# Shaping a nanobody against a helical DUF2630 surface

A tryptophan, the only one in its chain, marks a helical site on the target, a DUF2630 family protein from Phyllobacteriaceae. The binder is a nanobody (VHH) with three variable loops, CDR1 to CDR3. All structures and binding outcomes here are computed, not measured.

Target sequence: MAYDDQITKRLAAIHSRLDQIAKEEAHPNLLGGEASRRVYDTQRDLLIAETEELLDRWERLRDAHQTPEAN

Starting nanobody: DVQLVESGGGLVQPGGSLRLSCAASGFIFGFYTLGWFRQAPGKEREFIGAINLLLGEIYYAVSEKGRFTISRDNSKNTLYLQMNSLRPEDTAVYYCAAGRFYTGGYDDSSYKYWGQGTLVTVSS

Computed backbone of the complex, before any changes:
Amino acid sequence: MAYDDQITKRLAAIHSRLDQIAKEEAHPNLLGGEASRRVYDTQRDLLIAETEELLDRWERLRDAHQTPEAN
Amino acid sequence: DVQLVESGGGLVQPGGSLRLSCAASGFIFGFYTLGWFRQAPGKEREFIGAINLLLGEIYYAVSEKGRFTISRDNSKNTLYLQMNSLRPEDTAVYYCAAGRFYTGGYDDSSYKYWGQGTLVTVSS
Repeated sequence: MAYDDQITKRLAAIHSRLDQIAKEEAHPNLLGGEASRRVYDTQRDLLIAETEELLDRWERLRDAHQTPEAN
Repeated sequence: DVQLVESGGGLVQPGGSLRLSCAASGFIFGFYTLGWFRQAPGKEREFIGAINLLLGEIYYAVSEKGRFTISRDNSKNTLYLQMNSLRPEDTAVYYCAAGRFYTGGYDDSSYKYWGQGTLVTVSS
């Protein structure tokens, strides 16, 4: 029950942060090129890695609550 | 549960157009990569293209040469495949699939969830 809500909430926050990063990269007064790009690349990589972890957890929780597949 | 249901297949004349739909259900849909594949009789399943829903990046198989366009409607959790200038060799069962990867996904083993497919026949 509540475990789906927690995962969904964190995923929505990740999406919002990725969108914010994209907007900040497009902003005219962004800090100097390569250093700023590296910071944003690092943030994106961390958020993507967290997304993968959350999807792993979500799929495991679903599998635990479902009867094994039958043909 | 994630479910994928393709629709929009049918009989179409050479040179015609067809739009396939893939209706997806599942609350974390927007965090997967969705792909289109097809399989003609007696042939291996062939990658057409995919969209990374999290990052919004779209990838196409090189062989499609701009005849096919992938799009989505987030409000309906629906993926589309617009097919133009159809040829008899486009006759196949078309599949929608969902997987977890954030860089190109040409390999069908990377996709966990699959639809049952929709038949497209291109013939006079």

Numbering runs sequentially along each chain, with no antibody scheme, and substitutions always belong to the binder. Each variant is built on the running best and compared with it. At first that is the starting nanobody, which has no reliable placement on the target.

## CDR1 and the loops around it

Is p.Phe27Glu/p.Ile28Ser/p.Tyr102Lys affinity-enhancing, affinity-reducing or affinity-neutral?

Result: Predicted affinity-reducing. Two hydrophobic CDR1 residues and a CDR3 aromatic become polar or charged. This may remove surface worth burying, but neither design docks clearly enough to tell.

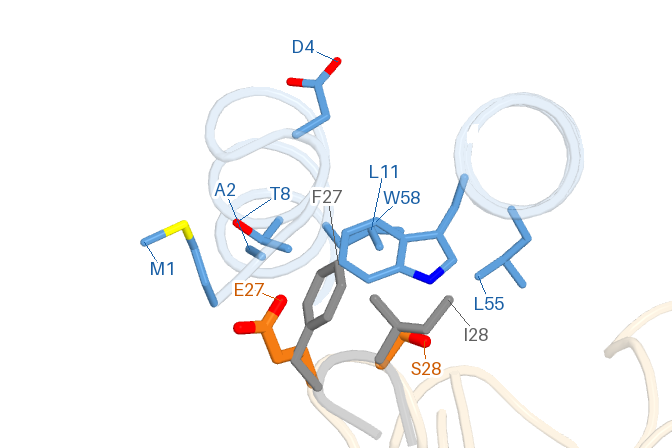
Substitutions p.Phe27Glu/p.Ile28Ser near target Thr8, Leu11, Leu55 and Trp58, with old side chains gray, new ones orange and target residues blue. These views use one predicted model apiece and draw its polar contacts as dashes; the text goes by what most predictions agree on, which may be fewer bonds.

Would p.Phe31Tyr/p.Glu57Ser hurt how this binder sticks to the target?

Result: No, no real effect is expected. CDR1 gains a hydroxyl and CDR2 loses a negative charge, yet the placement stays uncertain. The start remains the running best.

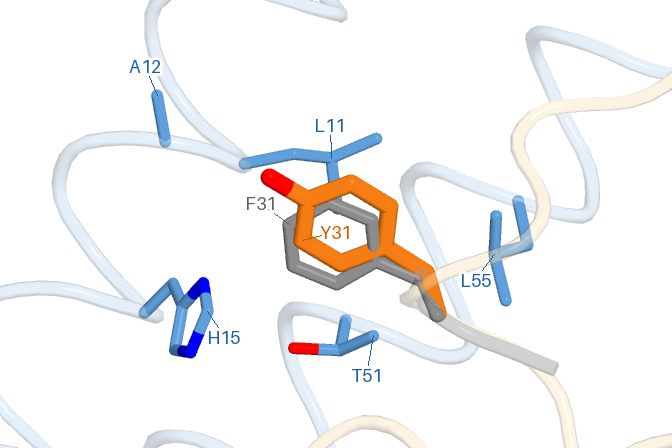
Substitution p.Phe31Tyr beside target Leu11, Ala12, His15 and Leu55.

Would p.Phe31Leu/p.Leu54Ile/p.Arg100Gln make the binder better?

Result: Probably not; predicted binding is worse. CDR1 loses a ring, a CDR2 side chain changes its branching, and CDR3 loses a positive charge. There are no dependable contacts to show which matters.

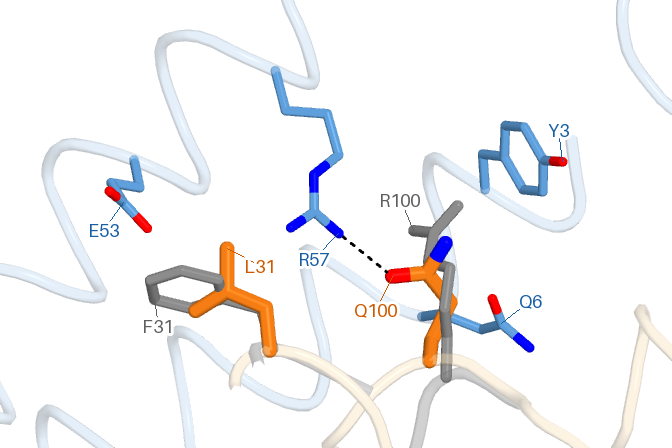
Substitutions p.Phe31Leu/p.Arg100Gln, with the old binder laid onto the new pose, near target Tyr3, Gln6, Glu53 and Arg57.

Does p.Phe27Val/p.Phe31Gln enhance affinity, reduce it or leave it alone?

Result: It reduces predicted affinity. Two CDR1 rings give way to a small hydrophobe and a polar amide. Lost nonpolar area is a possible cause, though the binding geometry is still unresolved.

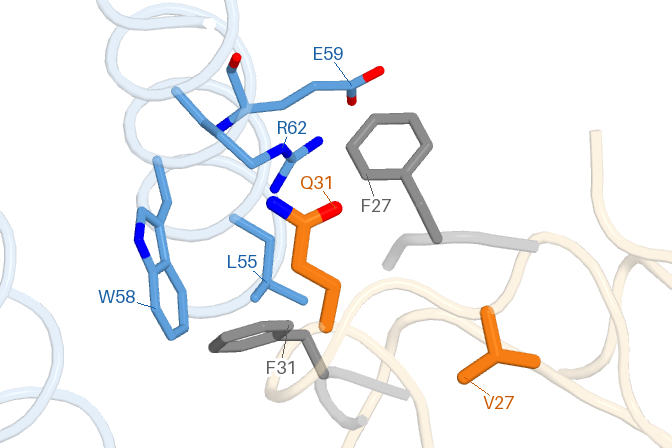
Substitutions p.Phe27Val/p.Phe31Gln, with the old binder laid onto the new pose, near target Leu55, Trp58, Glu59 and Arg62.

Would p.Ile28Arg/p.Tyr102Phe/p.Tyr113Val weaken the binder's hold?

Result: Yes, it is predicted to hurt. Binder position 28 again loses its hydrophobic character, while CDR3 gives up two tyrosines. Without a settled complex, the cause remains open.

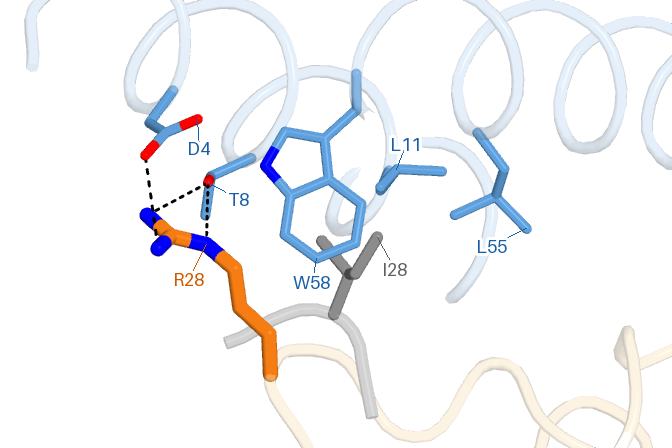
Substitution p.Ile28Arg among target Asp4, Thr8, Leu11, Leu55 and Trp58.

Would p.Ile28Leu/p.Phe31Tyr improve the binder?

Result: Probably, yes; predicted binding improves, and this becomes the running best. A definite pose emerges, with binder Leu28 nestled against target Thr8, Leu55 and Trp58. Binder Tyr31 rests on target Leu11 and Leu55 and hydrogen-bonds to the backbone of target Leu11 and Ala12.

Leucine branches farther from the backbone than isoleucine and may fit this hydrophobic patch better. Tyrosine brings no gain when paired with p.Glu57Ser, but neither substitution is tested alone.

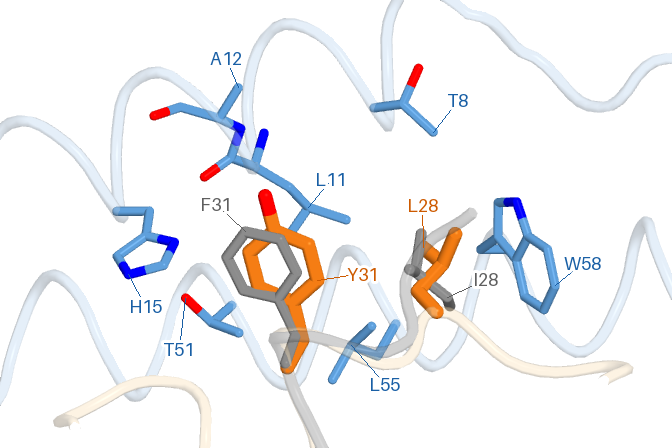
Substitutions p.Ile28Leu/p.Phe31Tyr with target Thr8, Leu11, Ala12, Leu55 and Trp58.

## The hydrophobic patch and its charged rim

How does p.Gly30Pro/p.Tyr32Thr classify: affinity-enhancing, affinity-reducing or affinity-neutral?

Result: Strongly affinity-reducing in the prediction. In the running best, binder Tyr32 covers target Leu55 and hydrogen-bonds to target Glu59, while binder Gly30 grazes target His15. The variant has no clear placement. Threonine is probably too short for both of tyrosine's jobs, and proline may distort the loop.

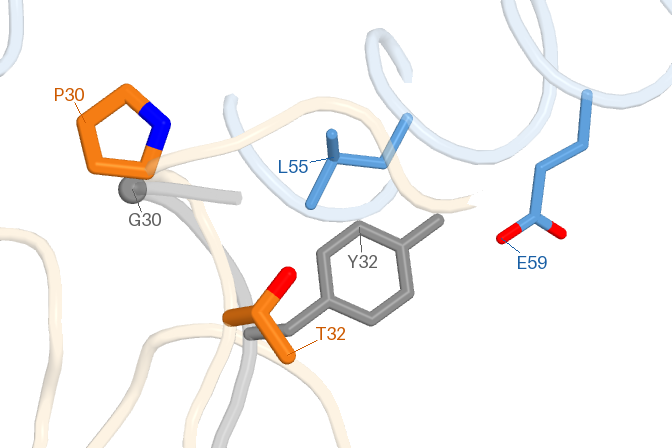
Substitutions p.Gly30Pro/p.Tyr32Thr with target Leu55 and Glu59.

Would p.Leu28Phe/p.Leu54Asn/p.Arg100Lys hurt binding?

Result: Yes, it is predicted to hurt badly, and the pose becomes unreliable. Beforehand, binder Leu28 meets target Trp58, binder Leu54 lies against target His15, Leu18 and Thr51, and binder Arg100 forms salt bridges with target Glu52, Asp56 and Glu59. Phenylalanine may crowd the first site, asparagine may be too polar for the second, and lysine keeps the charge without arginine's broad hydrogen-bonding head.

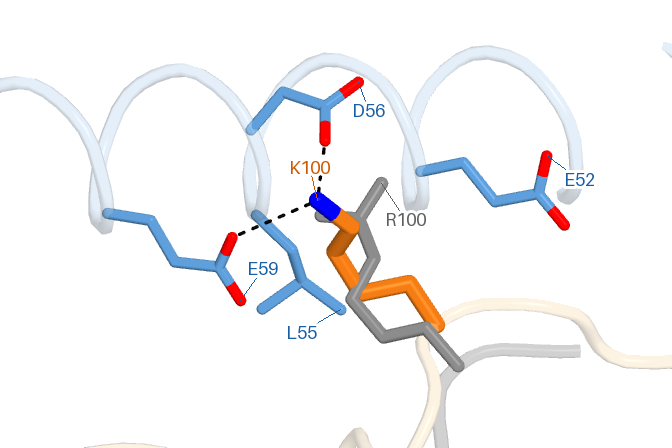
Substitution p.Arg100Lys facing target Glu52, Leu55, Asp56 and Glu59.

Would p.Tyr31Ile/p.Leu53Gln/p.Leu55Phe make a better binder?

Result: Probably not; modelled binding looks worse. Binder Ile31 still touches target Leu11 and Leu55 but lacks tyrosine's hydrogen bonds to the target backbone. Binder Phe55 keeps target Leu18 and adds target Arg44 and Ile48, while binder position 53 still only brushes target His15.

Elsewhere, binder Tyr102 gains a hydrogen bond to target Glu52, and binder Leu54 leaves target Thr51. The added contacts apparently fail to repay the losses.

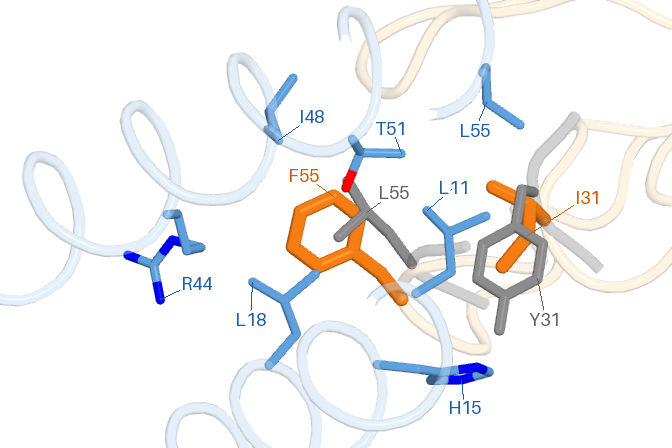
Substitutions p.Tyr31Ile/p.Leu55Phe with target Leu11, Leu18, Arg44, Ile48 and Leu55.

Is p.Phe27Ile/p.Tyr32Lys/p.Arg100Tyr enhancing, reducing or neutral for affinity?

Result: Reducing, by a large predicted margin. Binder Phe27 only skims target Trp58 and Arg62, so the likelier costs are binder Tyr32's ring on target Leu55 and binder Arg100's salt bridges to the acidic rim. No trustworthy pose remains to confirm this.

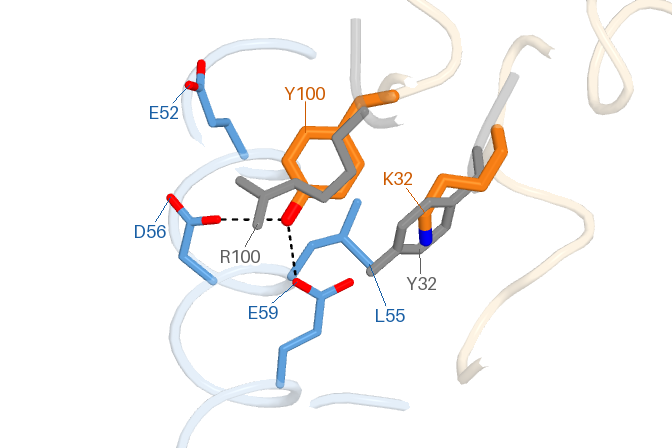
Substitutions p.Tyr32Lys/p.Arg100Tyr near target Glu52, Leu55, Asp56 and Glu59.

Would p.Leu28Phe/p.Tyr113Asn loosen the binder's grip?

Result: Yes, a large loss is predicted, with no definite docking. Binder Tyr113 has only a glancing contact with target Arg62 to lose, whereas binder Leu28 sits among target Thr8, Leu55 and Trp58. Another steep fall with phenylalanine suggests limited room there, although the accompanying substitutions may contribute.

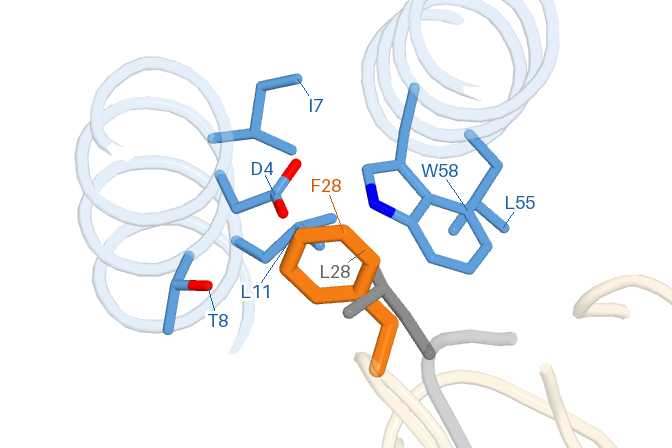
Substitution p.Leu28Phe among target Ile7, Thr8, Leu11, Leu55 and Trp58.

Would the binder be better with p.Gly26Asp/p.Phe27Ile/p.Leu55Met?

Result: Probably not; computed binding is worse and the placement turns uncertain. In the running best, the backbone of binder Gly26 hydrogen-bonds to target Arg62, binder Phe27 grazes that same residue, and binder Leu55 touches target Leu18. Aspartate might seem a natural partner for arginine, but the backbone bond may depend on glycine's flexibility.

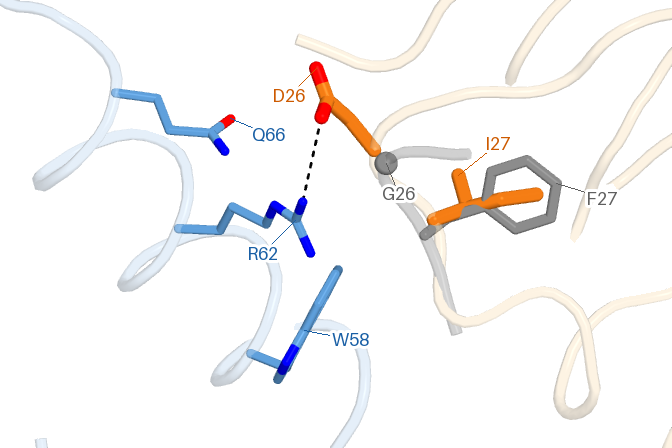
Substitutions p.Gly26Asp/p.Phe27Ile beside target Trp58, Arg62 and Gln66.

## The flanks of the interface

Which describes p.Ile58Thr/p.Tyr106Arg: affinity-enhancing, affinity-reducing or affinity-neutral?

Result: Predicted affinity-enhancing, and both substitutions join the running best. Neither the CDR2 position nor the CDR3 position touches the target consistently, before or after. Both become more polar, but contacts do not explain the gain.

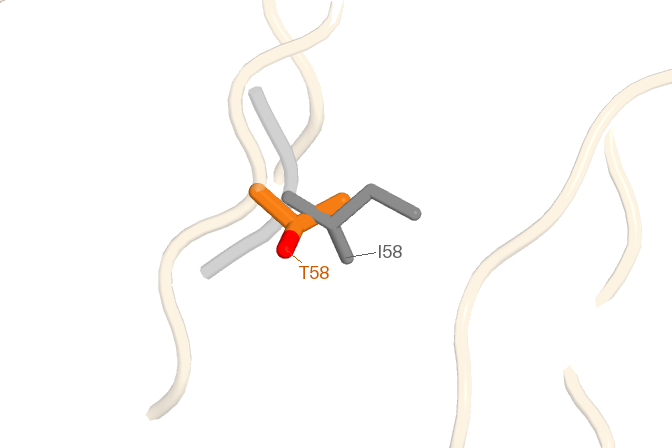
Substitution p.Ile58Thr, with no target residue near enough to draw.

Would p.Gly26Leu/p.Leu54Tyr hurt how the binder sticks?

Result: Yes, it is expected to hurt greatly, leaving no clear pose. Binder Gly26, whose backbone bonds to target Arg62, again acquires a side chain that may restrict the loop. Tyrosine may also be too large for the place binder Leu54 fills against target His15, Leu18 and Thr51.

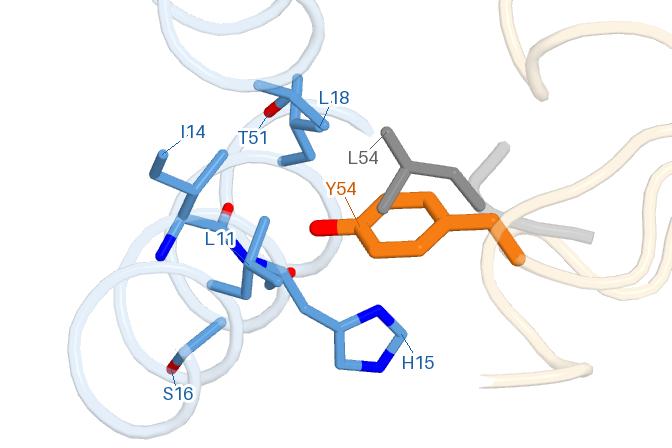
Substitution p.Leu54Tyr with target Leu11, Ile14, His15, Leu18 and Thr51.

Would p.Tyr32Leu/p.Tyr113Phe make the binder better?

Result: Probably not; predicted binding is far worse, and the complex is poorly defined. Leucine could plausibly cover target Leu55, but cannot replace binder Tyr32's hydrogen bond to target Glu59. Binder Tyr113, at the fringe near target Arg62, also loses its hydroxyl, so either loss could matter.

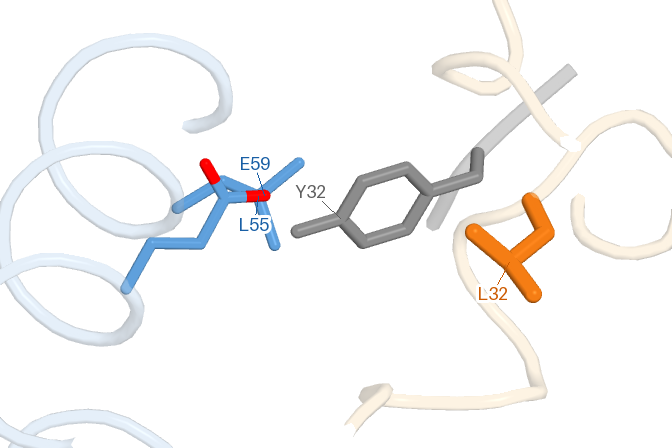
Substitution p.Tyr32Leu beside target Leu55 and Glu59.

Does p.Gly99Ala/p.Gly104Arg/p.Lys112Arg raise affinity, lower it or leave it unchanged?

Result: It lowers predicted affinity sharply, and the binder loses its defined position. None of these CDR3 residues has a persistent target contact beforehand, so contacts offer no explanation. Replacing two glycines may alter the loop's shape.

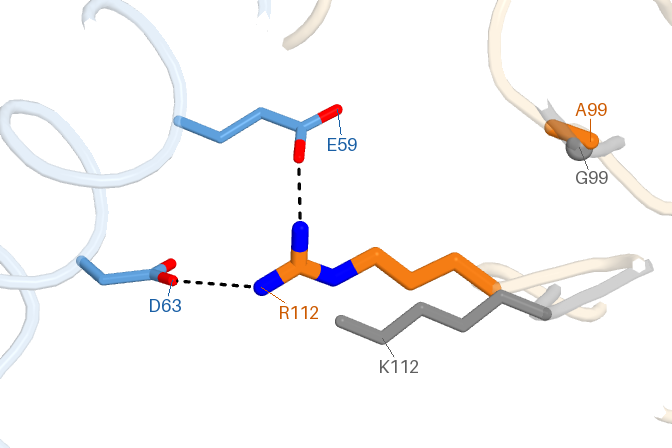
Substitutions p.Gly99Ala/p.Lys112Arg near target Glu59 and Asp63.

## The loops across the helical face

Would p.Leu53Glu/p.Phe101Pro/p.Tyr102Ser hurt binding?

Result: No, it is actually predicted to help, and it becomes the running best. Three positions without lasting contacts now engage. Binder Glu53 leans on target His15, binder Pro101 meets target Ile48 and Glu52, and binder Ser102 hydrogen-bonds to that glutamate through both backbone and side chain.

Binder Leu54 and Leu55 also reach target Ile48, the latter leaving target Leu18. Binder Arg100 gives up its contact with target Leu55 and its bond to the backbone of target Glu52. The smaller CDR3 residues may let the loop settle closer, though no single substitution can take the credit.

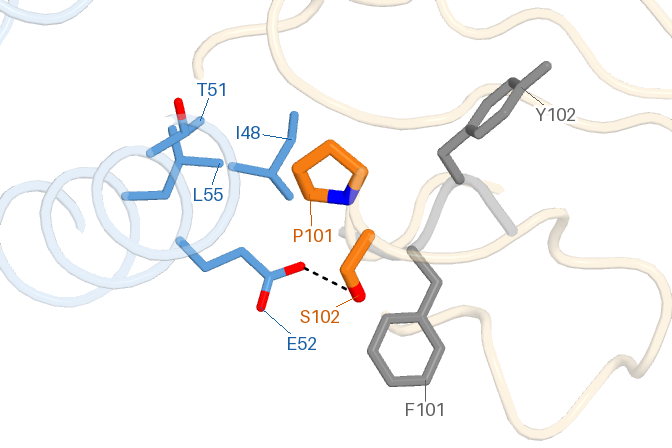
Substitutions p.Phe101Pro/p.Tyr102Ser, with the old binder laid onto the new pose, near target Ile48, Thr51, Glu52 and Leu55.

Is p.Leu28Ile/p.Lys112Arg affinity-enhancing, affinity-reducing or affinity-neutral?

Result: Affinity-reducing, as modelled. Binder Lys112 by now forms a salt bridge with target Glu59, and arginine preserves it. Binder Ile28 keeps target Trp58 but trades target Leu55 for Leu11. Binder Gly26 loses its bond to target Arg62, while binder Arg100 regains target Leu55. The changed branching may shift CDR1, though Arg112 could share the blame.

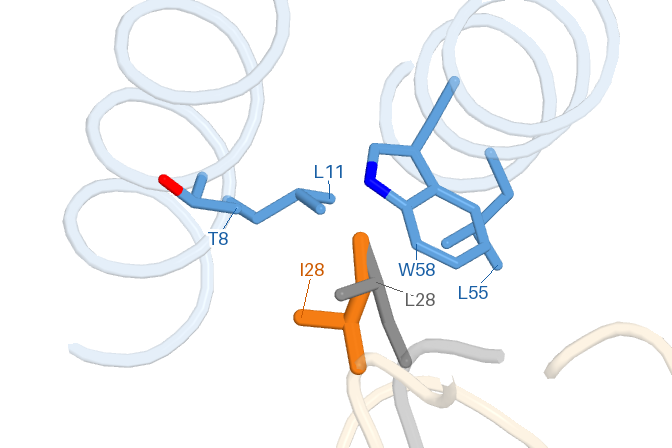
Substitution p.Leu28Ile among target Thr8, Leu11, Leu55 and Trp58.

Would p.Gly30Arg/p.Glu57Lys/p.Asp108Glu improve the binder?

Result: Probably, yes; predicted binding improves, and all three carry forward. Binder Arg30 lies against target His15, where glycine has no stable contact, although binder Tyr31 loses its bond to the backbone of target Ala12. Binder positions 57 and 108 remain without regular partners. The new packing may help, as may added positive charge near an acidic surface.

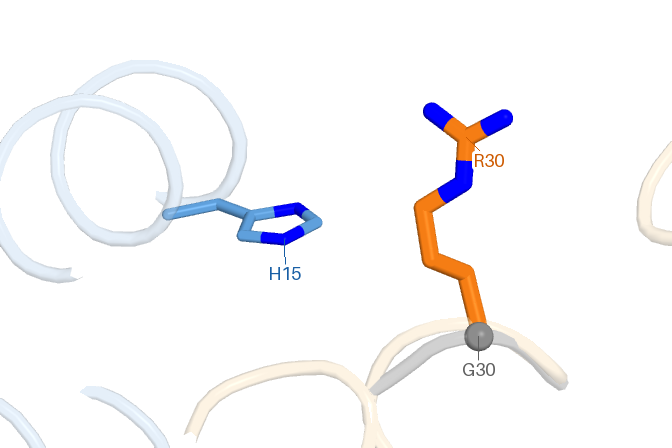
Substitution p.Gly30Arg beside target His15.

## The whole interface

This last variant is the overall best. Its predicted binding is far better than the start's, and its modelled interface is moderately confident.

Final nanobody: DVQLVESGGGLVQPGGSLRLSCAASGFLFRYYTLGWFRQAPGKEREFIGAINELLGKTYYAVSEKGRFTISRDNSKNTLYLQMNSLRPEDTAVYYCAAGRPSTGGRDESSYKYWGQGTLVTVSS

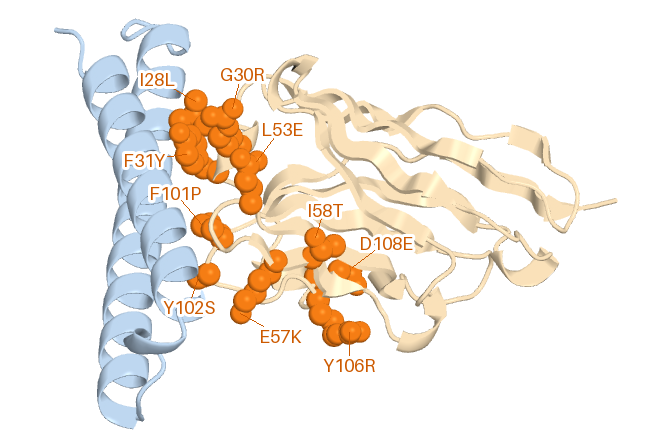
The final complex, with the target pale blue, the binder pale orange and side chains that differ from the start as orange spheres.

What does this target want from a binder? Since substitutions always come in groups, each preference is an inference. At the patch around target Leu11, Leu55 and Trp58, the predictions favor leucine at binder position 28 and tyrosines at 31 and 32. They favor aliphatic binder Leu54 and Leu55 and compact Pro101 around target Ile48, with the long polar side chains of binder Arg30 and Glu53 against target His15.

Along the charged rim, they favor positive charges and hydrogen-bond donors: binder Arg100 and Ser102 for target Glu52, and binder Tyr32, Lys112 and Tyr113 for target Glu59. Glycine at binder position 26 offers its backbone to target Arg62.

The predictions disfavor aromatic, polar or differently branched residues at binder position 28, bulky or polar ones at 54, and replacement of binder Gly26, Phe27, Tyr32, Arg100 or Tyr113. Even conservative swaps at these positions appear in losing variants, suggesting that this surface selects for shape and hydrogen-bond geometry as well as hydrophobicity and charge.